Nanobody design against a Devosia RelE/ParE family toxin

The target is a type II toxin-antitoxin system RelE/ParE family toxin from Devosia.

Target sequence: MPLEINRSPKAERDAFSIWDYIAPHNPTAAEKMLRRIDKAIQMLAERPGNGRSYEEFGTGVRIFPVDNYMVFYRHSDTILTVIRILHAARDMTPDLFTD

Starting nanobody (both chains are numbered sequentially): EVQLQASGGGLVQAGGSLRLSCAASGRTSSIRVTAWFRQAPGKEREFVTAIKLVTGSTSYTDSVKGRFTISRDNAKNTVYLEMNSLKPEDTAVYYCATGNPLLPPGLLREEDLLYWGQGTQVTVSS

Predicted complex (target, then binder):
């Protein structure tokens, strides 16, 4: 049974920012990217171990790449928590992963 | 296993106002988006507005901008649609629907929403 998907407020804003970045140049590509990311999140709800462990940014944090973006998440027995959805070239600091 | 109850429809004169409610019950912890669609007689169902429940981000179809306001009361698991300056062309059955899509509210399609209410009739007389 897939885990319940929760996304942090920052992850929700990350999705909006991805749209804002791509859509002025190519709105079709922006929608496709967001749908690919969402599909990956749905897969992670079924297979949360598919992402790579990344403890440097917090206990239980995992990452999963989708094109030029990285999905940062944790999971419990029942919930998949999407923490951030960030461009892979972005500087990563621990404060990006706090609620 | 989310149940949605849409209510608040009725008959109103042009220029009038109505407030619709969409109350959710059941396993509501997984829903993050509520949208309103409407279907006029003989027409396809169309998007009206949506709200992201966590962030409050909204989108409106052009024909209702400035007249309709979507809002949420997360404590009551209820979303409201305040409809002002109603026109005869707003006459339709209004449906609320919910789900947890990642996409911004302006990109939502019917297939992105998992649970649908029965609908409530809005009739605007001239």
């Amino acid at each position: 049974m897939p885990l319940e998907i929760n996304r942090s407020p920052k992850a929700e804003r990350d999705a909006f920012s991805i749209w804002d970045y791509i859509a002025p140049h190519n709105p079709t590509a922006a929608e496709k990217m967001l749908r690919r990311i969402d599909k990956a999140i749905q897969m992670l709800a079924e297979r949360p171990g598919n992402g790579r462990s990344y403890e440097e940014f917090g206990t239980g944090v995992r990452i999963f790449p989708v094109d030029n973006y990285m999905v940062f998440y944790r999971h419990s027995d029942t919930i998949l928590t999407v923490i951030r959805i960030l461009h892979a070239a972005r500087d990563m600091t621990p404060d990006l992963f706090t609620d | 296993e989310v149940q949605l109850q849409a209510s608040g429809g009725g008959l109103v004169q042009a220029g009038g106002s109505l407030r619709l409610s969409c109350a959710a019950s059941g396993r509501t912890s997984s829903i993050r988006v509520t949208a309103w669609f409407r279907q006029a007689p003989g027409k396809e169902r169309e998007f009206v507005t949506a709200i992201k429940l966590v962030t409050g981000s909204t989108s409106y179809t052009d024909s209702v901008k400035g007249r309709f306001t979507i809002s949420r009361d997360n404590a009551k698991n209820t979303v409201y649609l305040e409809m002002n300056s109603l026109k005869p062309e707003d006459t339709a059955v209004y449906y609320c629907a919910t789900g947890n899509p990642l996409l911004p509210p302006g990109l939502l399609r019917e297939e992105d929403l998992l649970y649908w209410g029965q609908g409530t009739q809005v009739t605007v007389s001239s």

All structures and binding effects here are computed, not measured.

1. Q: Binder Thr55, in CDR2, rests against target Glu12. Hypothetically, would p.Thr55Val make predicted binding worse or better? A: Better, so this design becomes the incumbent. Val55 touches target Pro9 as well as Glu12. Trading a hydroxyl for a methyl probably suits the nonpolar parts of this helix.

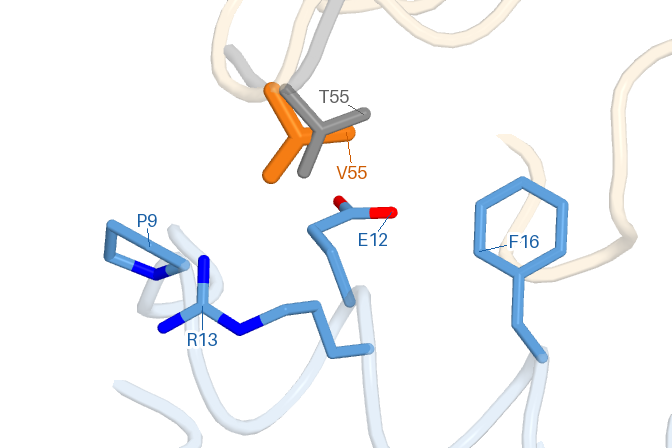
The p.Thr55Val site with target Pro9, Glu12, Arg13 and Phe16, showing the old side chain in gray, the new in orange and target residues in blue. Throughout, dashed lines are the polar contacts of just the one model drawn; the text counts only contacts that most of the models share.

2. Q: Binder Pro104, in CDR3, lies against target Phe16, Trp19 and Leu34. If p.Pro104Tyr were made, would you expect a stronger or weaker binder? A: Much weaker in the prediction, and the incumbent stays. Tyr104 finds no lasting contact, and binder Val55 leaves target Pro9 and Glu12. The compact proline ring likely both fits this hydrophobic patch and shapes the loop.

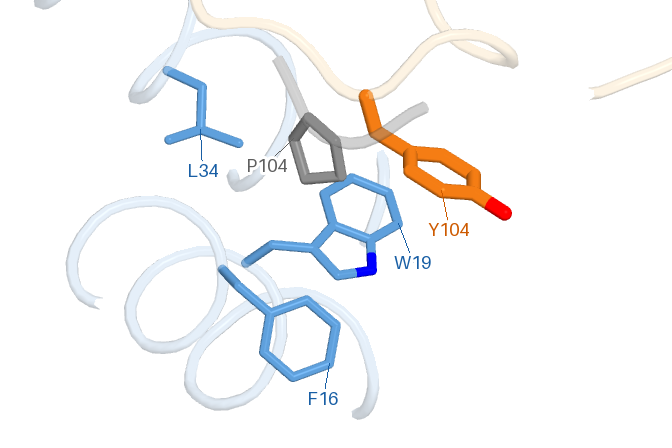
The p.Pro104Tyr site with target Phe16, Trp19 and Leu34.

3. Q: Binder Pro101, in CDR3, hydrogen-bonds through its backbone to target Arg7. Would p.Pro101Arg be a gain or a loss for predicted binding? A: A large loss, so it is dropped. Arg101 keeps that bond and adds a salt bridge to target Asp38, but sits near the positive target Arg35. Repulsion and lost loop rigidity may outweigh the new bridge.

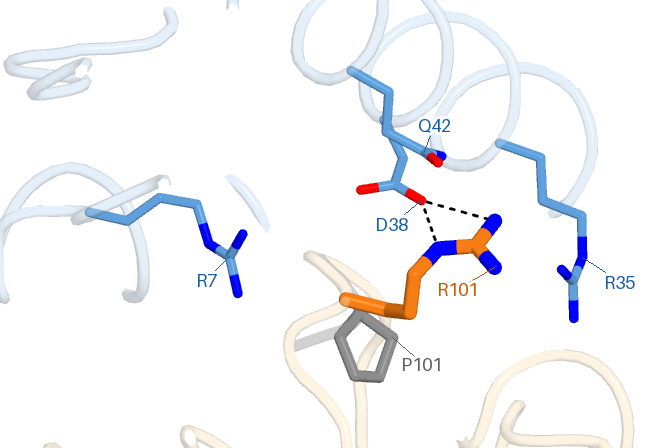
The p.Pro101Arg site with target Arg7, Arg35, Asp38 and Gln42.

4. Q: Binder Leu107, in CDR3, touches target Trp19 and makes a backbone hydrogen bond to target Arg35. Would p.Leu107Tyr make modelled binding worse or better? A: Worse, and the incumbent stays. Tyr107 keeps those contacts, but binder Lys52 and Val55 lose their hold on target Glu12. The bulky ring may shift how the nanobody sits.

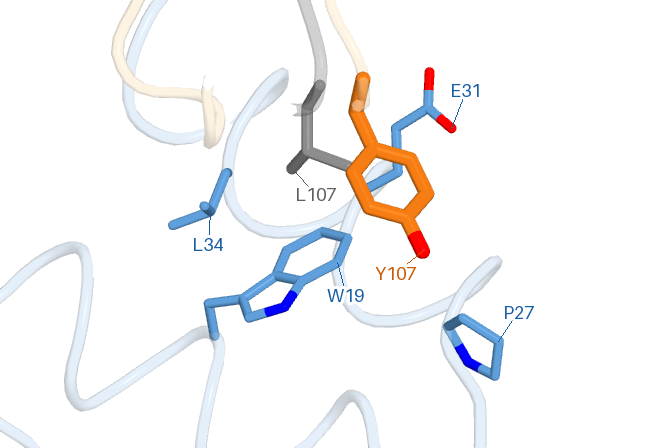
The p.Leu107Tyr site with target Trp19, Pro27, Glu31 and Leu34.

5. Q: In CDR3, binder Asn100 hydrogen-bonds to target Arg7 and the Ile5 backbone, while binder Asp112 forms a salt bridge with target Arg35. With p.Asn100Thr and p.Asp112Gln, would you expect a stronger or weaker binder? A: Much weaker, by prediction, so neither is kept. Thr100 retains only its backbone bond to Arg7, and neutral Gln112 has no steady partner. Either loss could be responsible.

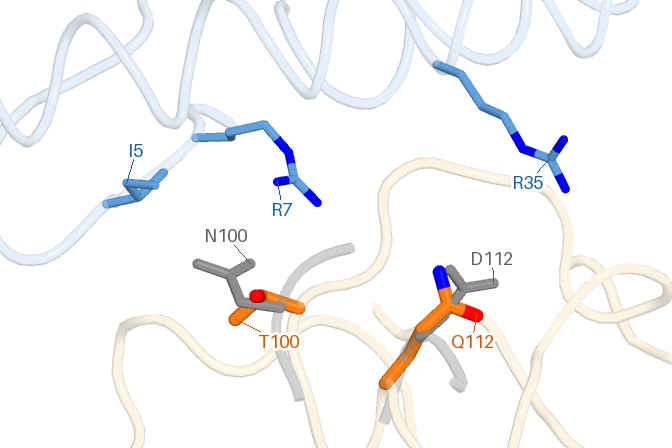
The p.Asn100Thr and p.Asp112Gln sites with target Ile5, Arg7 and Arg35.

6. Q: Binder Leu102, in CDR3, nestles among target Arg7, Ala15, Ile37, Asp38 and Ile85, and binder Leu107 touches target Trp19. Would p.Leu102Val with p.Leu107Ile be a predicted gain or loss? A: A loss, and both are dropped. Val102 picks up target Ile41 but loses Ala15, Ile37 and Ile85, while Ile107 adds target Glu31. Valine may be too short for the pocket, though the pairing leaves the cause open.

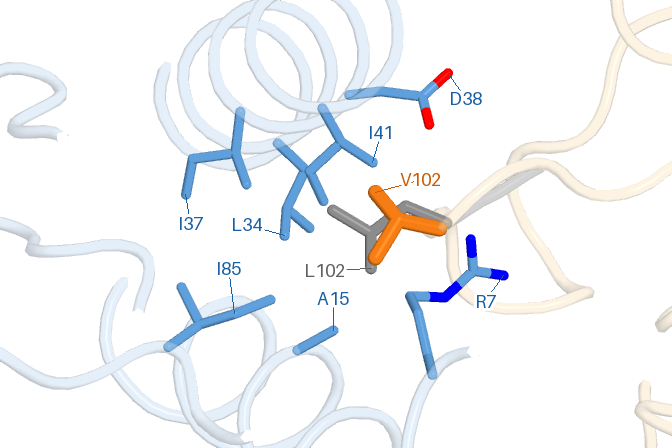
The p.Leu102Val site with target Arg7, Ala15, Ile37, Asp38, Ile41 and Ile85.

7. Q: Binder Pro101 bonds to target Arg7, and binder Arg109, also in CDR3, forms a salt bridge with target Glu31 near Arg35. Would p.Pro101Glu with p.Arg109Tyr make predicted binding worse or better? A: Far worse, and the incumbent stays. The nanobody cannot be placed reliably, so there are no contacts to interpret. Losing the proline, the bridge or both might explain it.

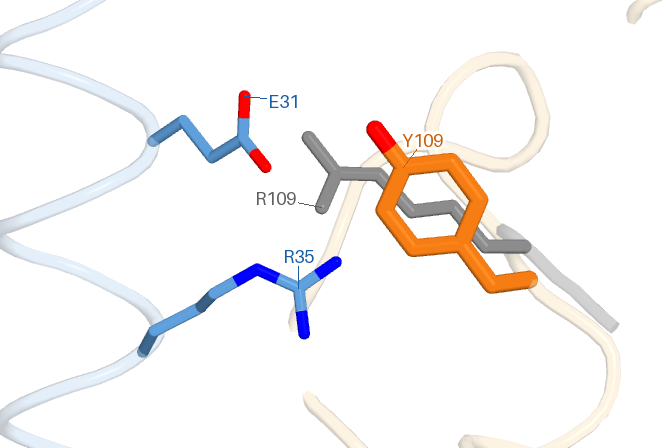
The p.Arg109Tyr site with target Glu31 and Arg35.

8. Q: Binder Leu103, in CDR3, leans on target Leu34 and Arg35. If p.Leu103Gln were made, would the modelled binder be stronger or weaker? A: Weaker, so it is dropped. Gln103 touches only Arg35. A polar amide is probably a poor match for this stretch of helix.

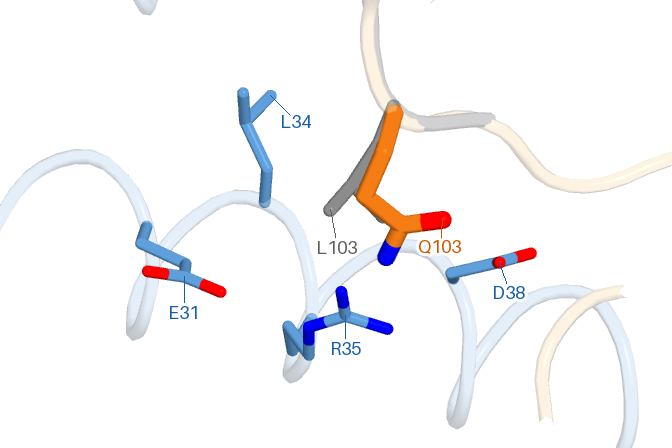
The p.Leu103Gln site with target Glu31, Leu34, Arg35 and Asp38.

9. Q: Binder Ser57, in CDR2, touches target Phe16, and binder Leu103 meets target Leu34 and Arg35. Would p.Ser57Asn with p.Leu103Val be a predicted gain or loss? A: A gain, and both join the incumbent. Asn57 stays on Phe16, and Val103 keeps only Arg35. In CDR1, binder Ser30 and Arg32 gain hydrogen bonds to target Glu4 and the Arg7 backbone, while binder Lys52 loses its salt bridge to target Glu12. Neither substitution can be credited alone, but contact between position 103 and Leu34 appears dispensable.

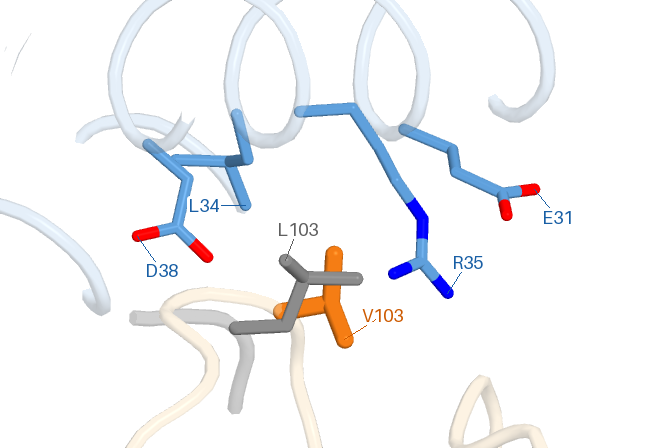
The p.Leu103Val site with target Glu31, Leu34, Arg35 and Asp38.

10. Q: Binder Lys52, in CDR2, sits near the like charge of target Arg7. Hypothetically, would p.Lys52Asn make predicted binding worse or better? A: Worse, so lysine stays. Asn52 removes the apparent repulsion and hydrogen-bonds to target Glu12, but binder Ser30 loses its bond to target Glu4. The local contacts do not explain the decline.

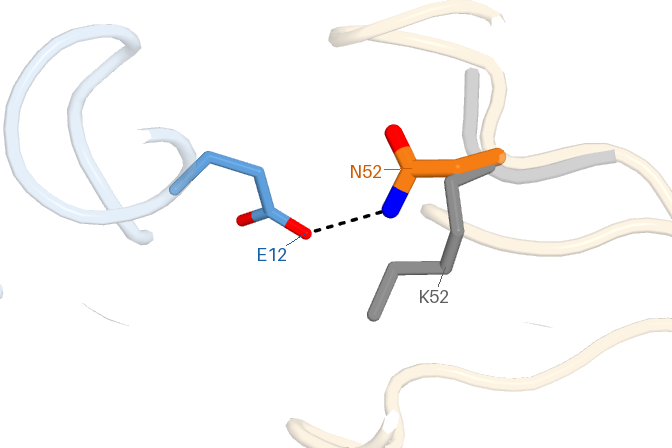
The p.Lys52Asn site with target Glu12.

11. Q: Binder Ser30, in CDR1, touches and hydrogen-bonds to target Glu4. With p.Ser30Arg, would you expect a stronger or weaker binder? A: Weaker in the model, and it is dropped. Arg30 makes a salt bridge with Glu4, but binder Arg32 no longer presses against target Arg7. A small side chain may let CDR1 sit better along the target strand.

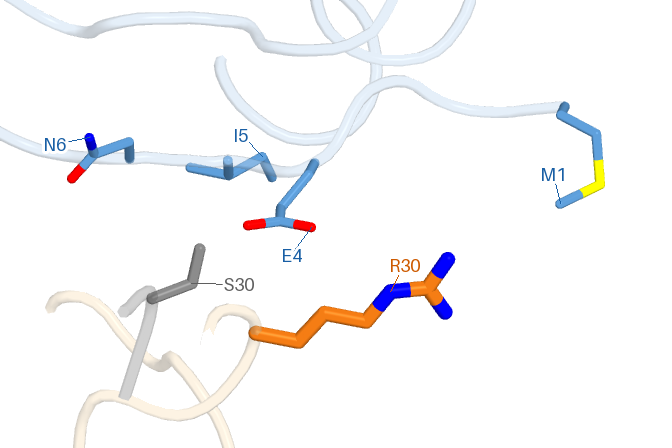
The p.Ser30Arg site with target Met1, Glu4, Ile5 and Asn6.

12. Q: Binder Leu107 now touches target Trp19 and Glu31, with its backbone bonded to target Arg35. Would p.Leu107Val be a predicted gain or loss? A: A gain, and it enters the incumbent. Val107 has the same partners, so contacts alone give no explanation. A smaller, branched side chain may fit more easily, in keeping with the tyrosine result.

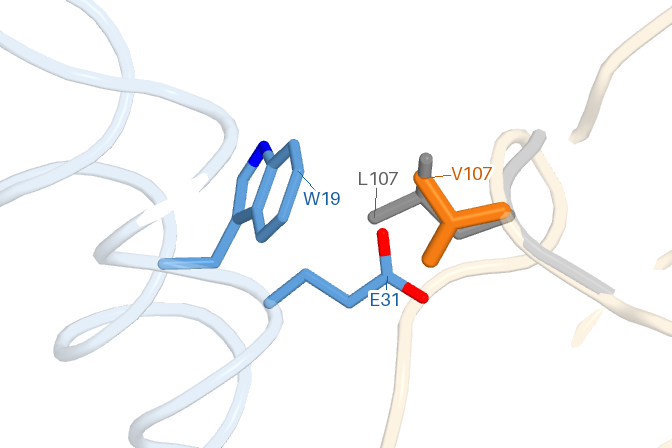
The p.Leu107Val site with target Trp19 and Glu31.

13. Q: Binder Val107 meets target Trp19, Glu31 and Arg35. Would p.Val107Thr make modelled binding worse or better? A: Neither, and valine stays. Threonine has nearly the same shape and keeps the same contacts, suggesting that size matters more here than polarity.

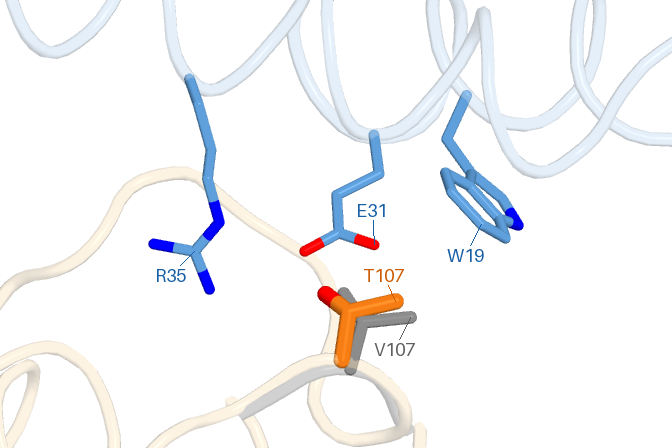
The p.Val107Thr site with target Trp19, Glu31 and Arg35.

14. Q: Binder Val55 now lies against target Glu12, Arg13 and Phe16. If p.Val55Met were made, would you expect a stronger or weaker binder? A: Neither; the prediction is comparable, and valine stays. Met55 keeps Arg13 and Phe16 but leaves Glu12, and binder Asn57 comes off Phe16. This site seems to accept nonpolar side chains of different lengths.

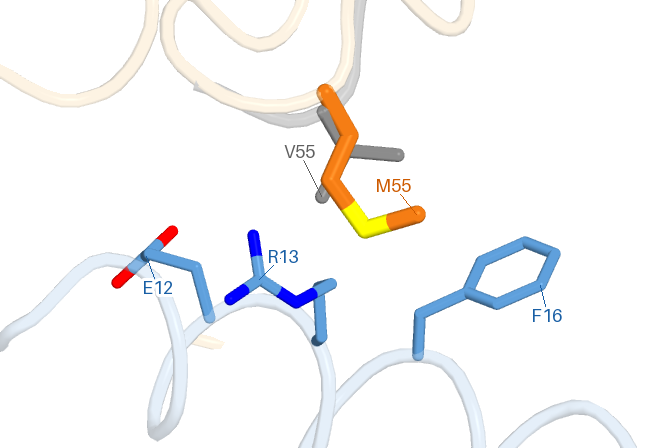
The p.Val55Met site with target Glu12, Arg13 and Phe16.

15. Q: Binder Leu102 fills the pocket of target Arg7, Ala15, Leu34, Ile37, Asp38 and Ile85, and its backbone hydrogen-bonds to Asp38. Would p.Leu102Pro be a predicted gain or loss? A: A large loss, so leucine stays. No trustworthy binding position emerges. Proline lacks both leucine's reach and a backbone NH, so it probably sacrifices the packing and the bond together.

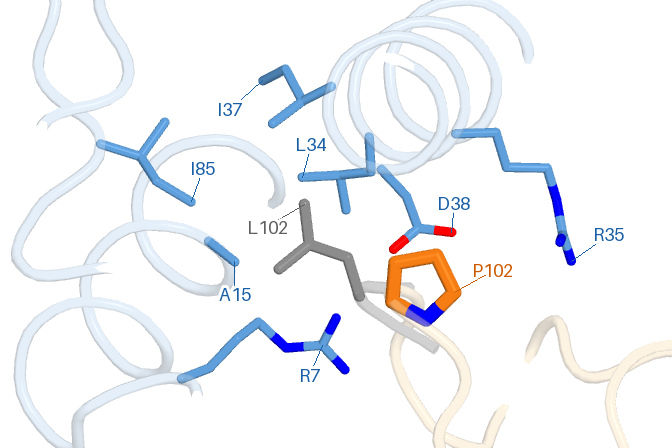
The p.Leu102Pro site with target Arg7, Ala15, Leu34, Ile37, Asp38 and Ile85.

16. Q: Binder Asp112 forms a salt bridge with target Arg35. Would p.Asp112Thr make predicted binding worse or better? A: Far worse, and it is dropped. Thr112 only grazes Arg35, and binder Ser30 and Arg32 lose hydrogen bonds to the target strand. The negative charge likely matters, which would also fit the glutamine in round 5.

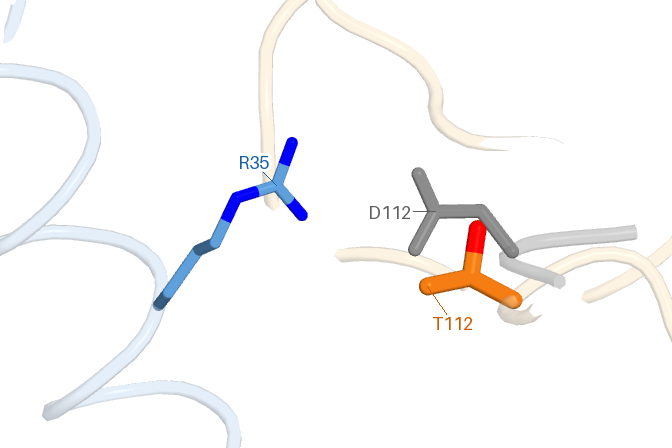
The p.Asp112Thr site with target Arg35.

17. Q: Binder Arg27, in CDR1, forms a salt bridge with target Glu4. With p.Arg27Ser, would you expect a stronger or weaker binder? A: Neither; predicted binding is much as before, and arginine stays. Ser27 makes no consistent contact. The bridge may add little because binder Ser29 and Ser30 already engage Glu4.

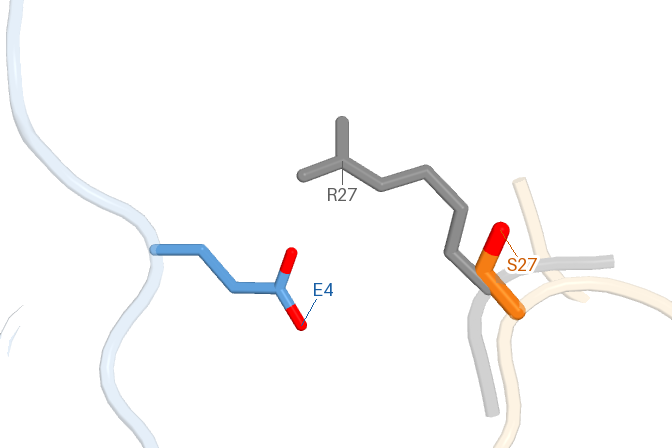
The p.Arg27Ser site with target Glu4.

The best design is the incumbent from round 12, carrying p.Thr55Val, p.Ser57Asn, p.Leu103Val and p.Leu107Val. It is predicted to bind far better than the start, with a confidently modelled interface.

Final sequence: EVQLQASGGGLVQAGGSLRLSCAASGRTSSIRVTAWFRQAPGKEREFVTAIKLVVGNTSYTDSVKGRFTISRDNAKNTVYLEMNSLKPEDTAVYYCATGNPLVPPGVLREEDLLYWGQGTQVTVSS

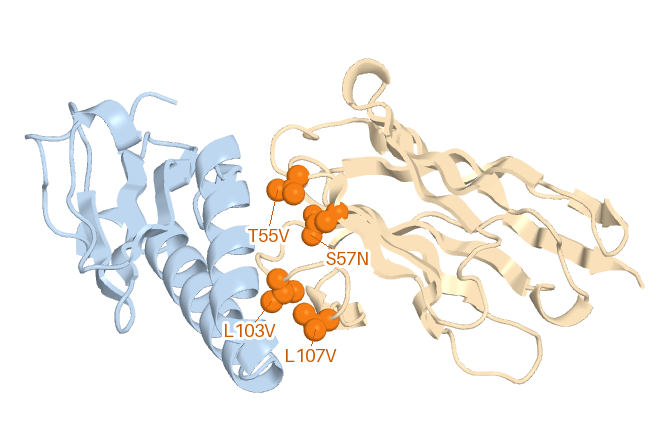
The final complex, with the target in pale blue, the binder in pale orange and side chains that differ from the start as orange spheres.

The predictions favor an interface carried by the binder's CDR3. Leu102 supplies a long hydrophobic side chain for the pocket around target Ala15, Ile37 and Ile85, and Asp112 a negative charge for target Arg35. Prolines are preferred at binder positions 101 and 104, the latter against target Trp19. Binder position 107 does best with small, branched valine or threonine. Valine at 103 is supported only together with Asn57, while Asn100 and Arg109 were never changed alone.

Outside CDR3, the predictions favor a nonpolar residue at binder position 55 against the target helix bearing Arg13 and Phe16, lysine at 52, and a small hydrogen-bonding serine at 30 beside target Glu4. They argue against bulky aromatics at binder positions 104 and 107, glutamine at 103, shortening Leu102 and neutralizing Asp112. They also caution against chasing salt bridges, since arginine at binder position 30 or 101 makes a new one yet lowers predicted binding.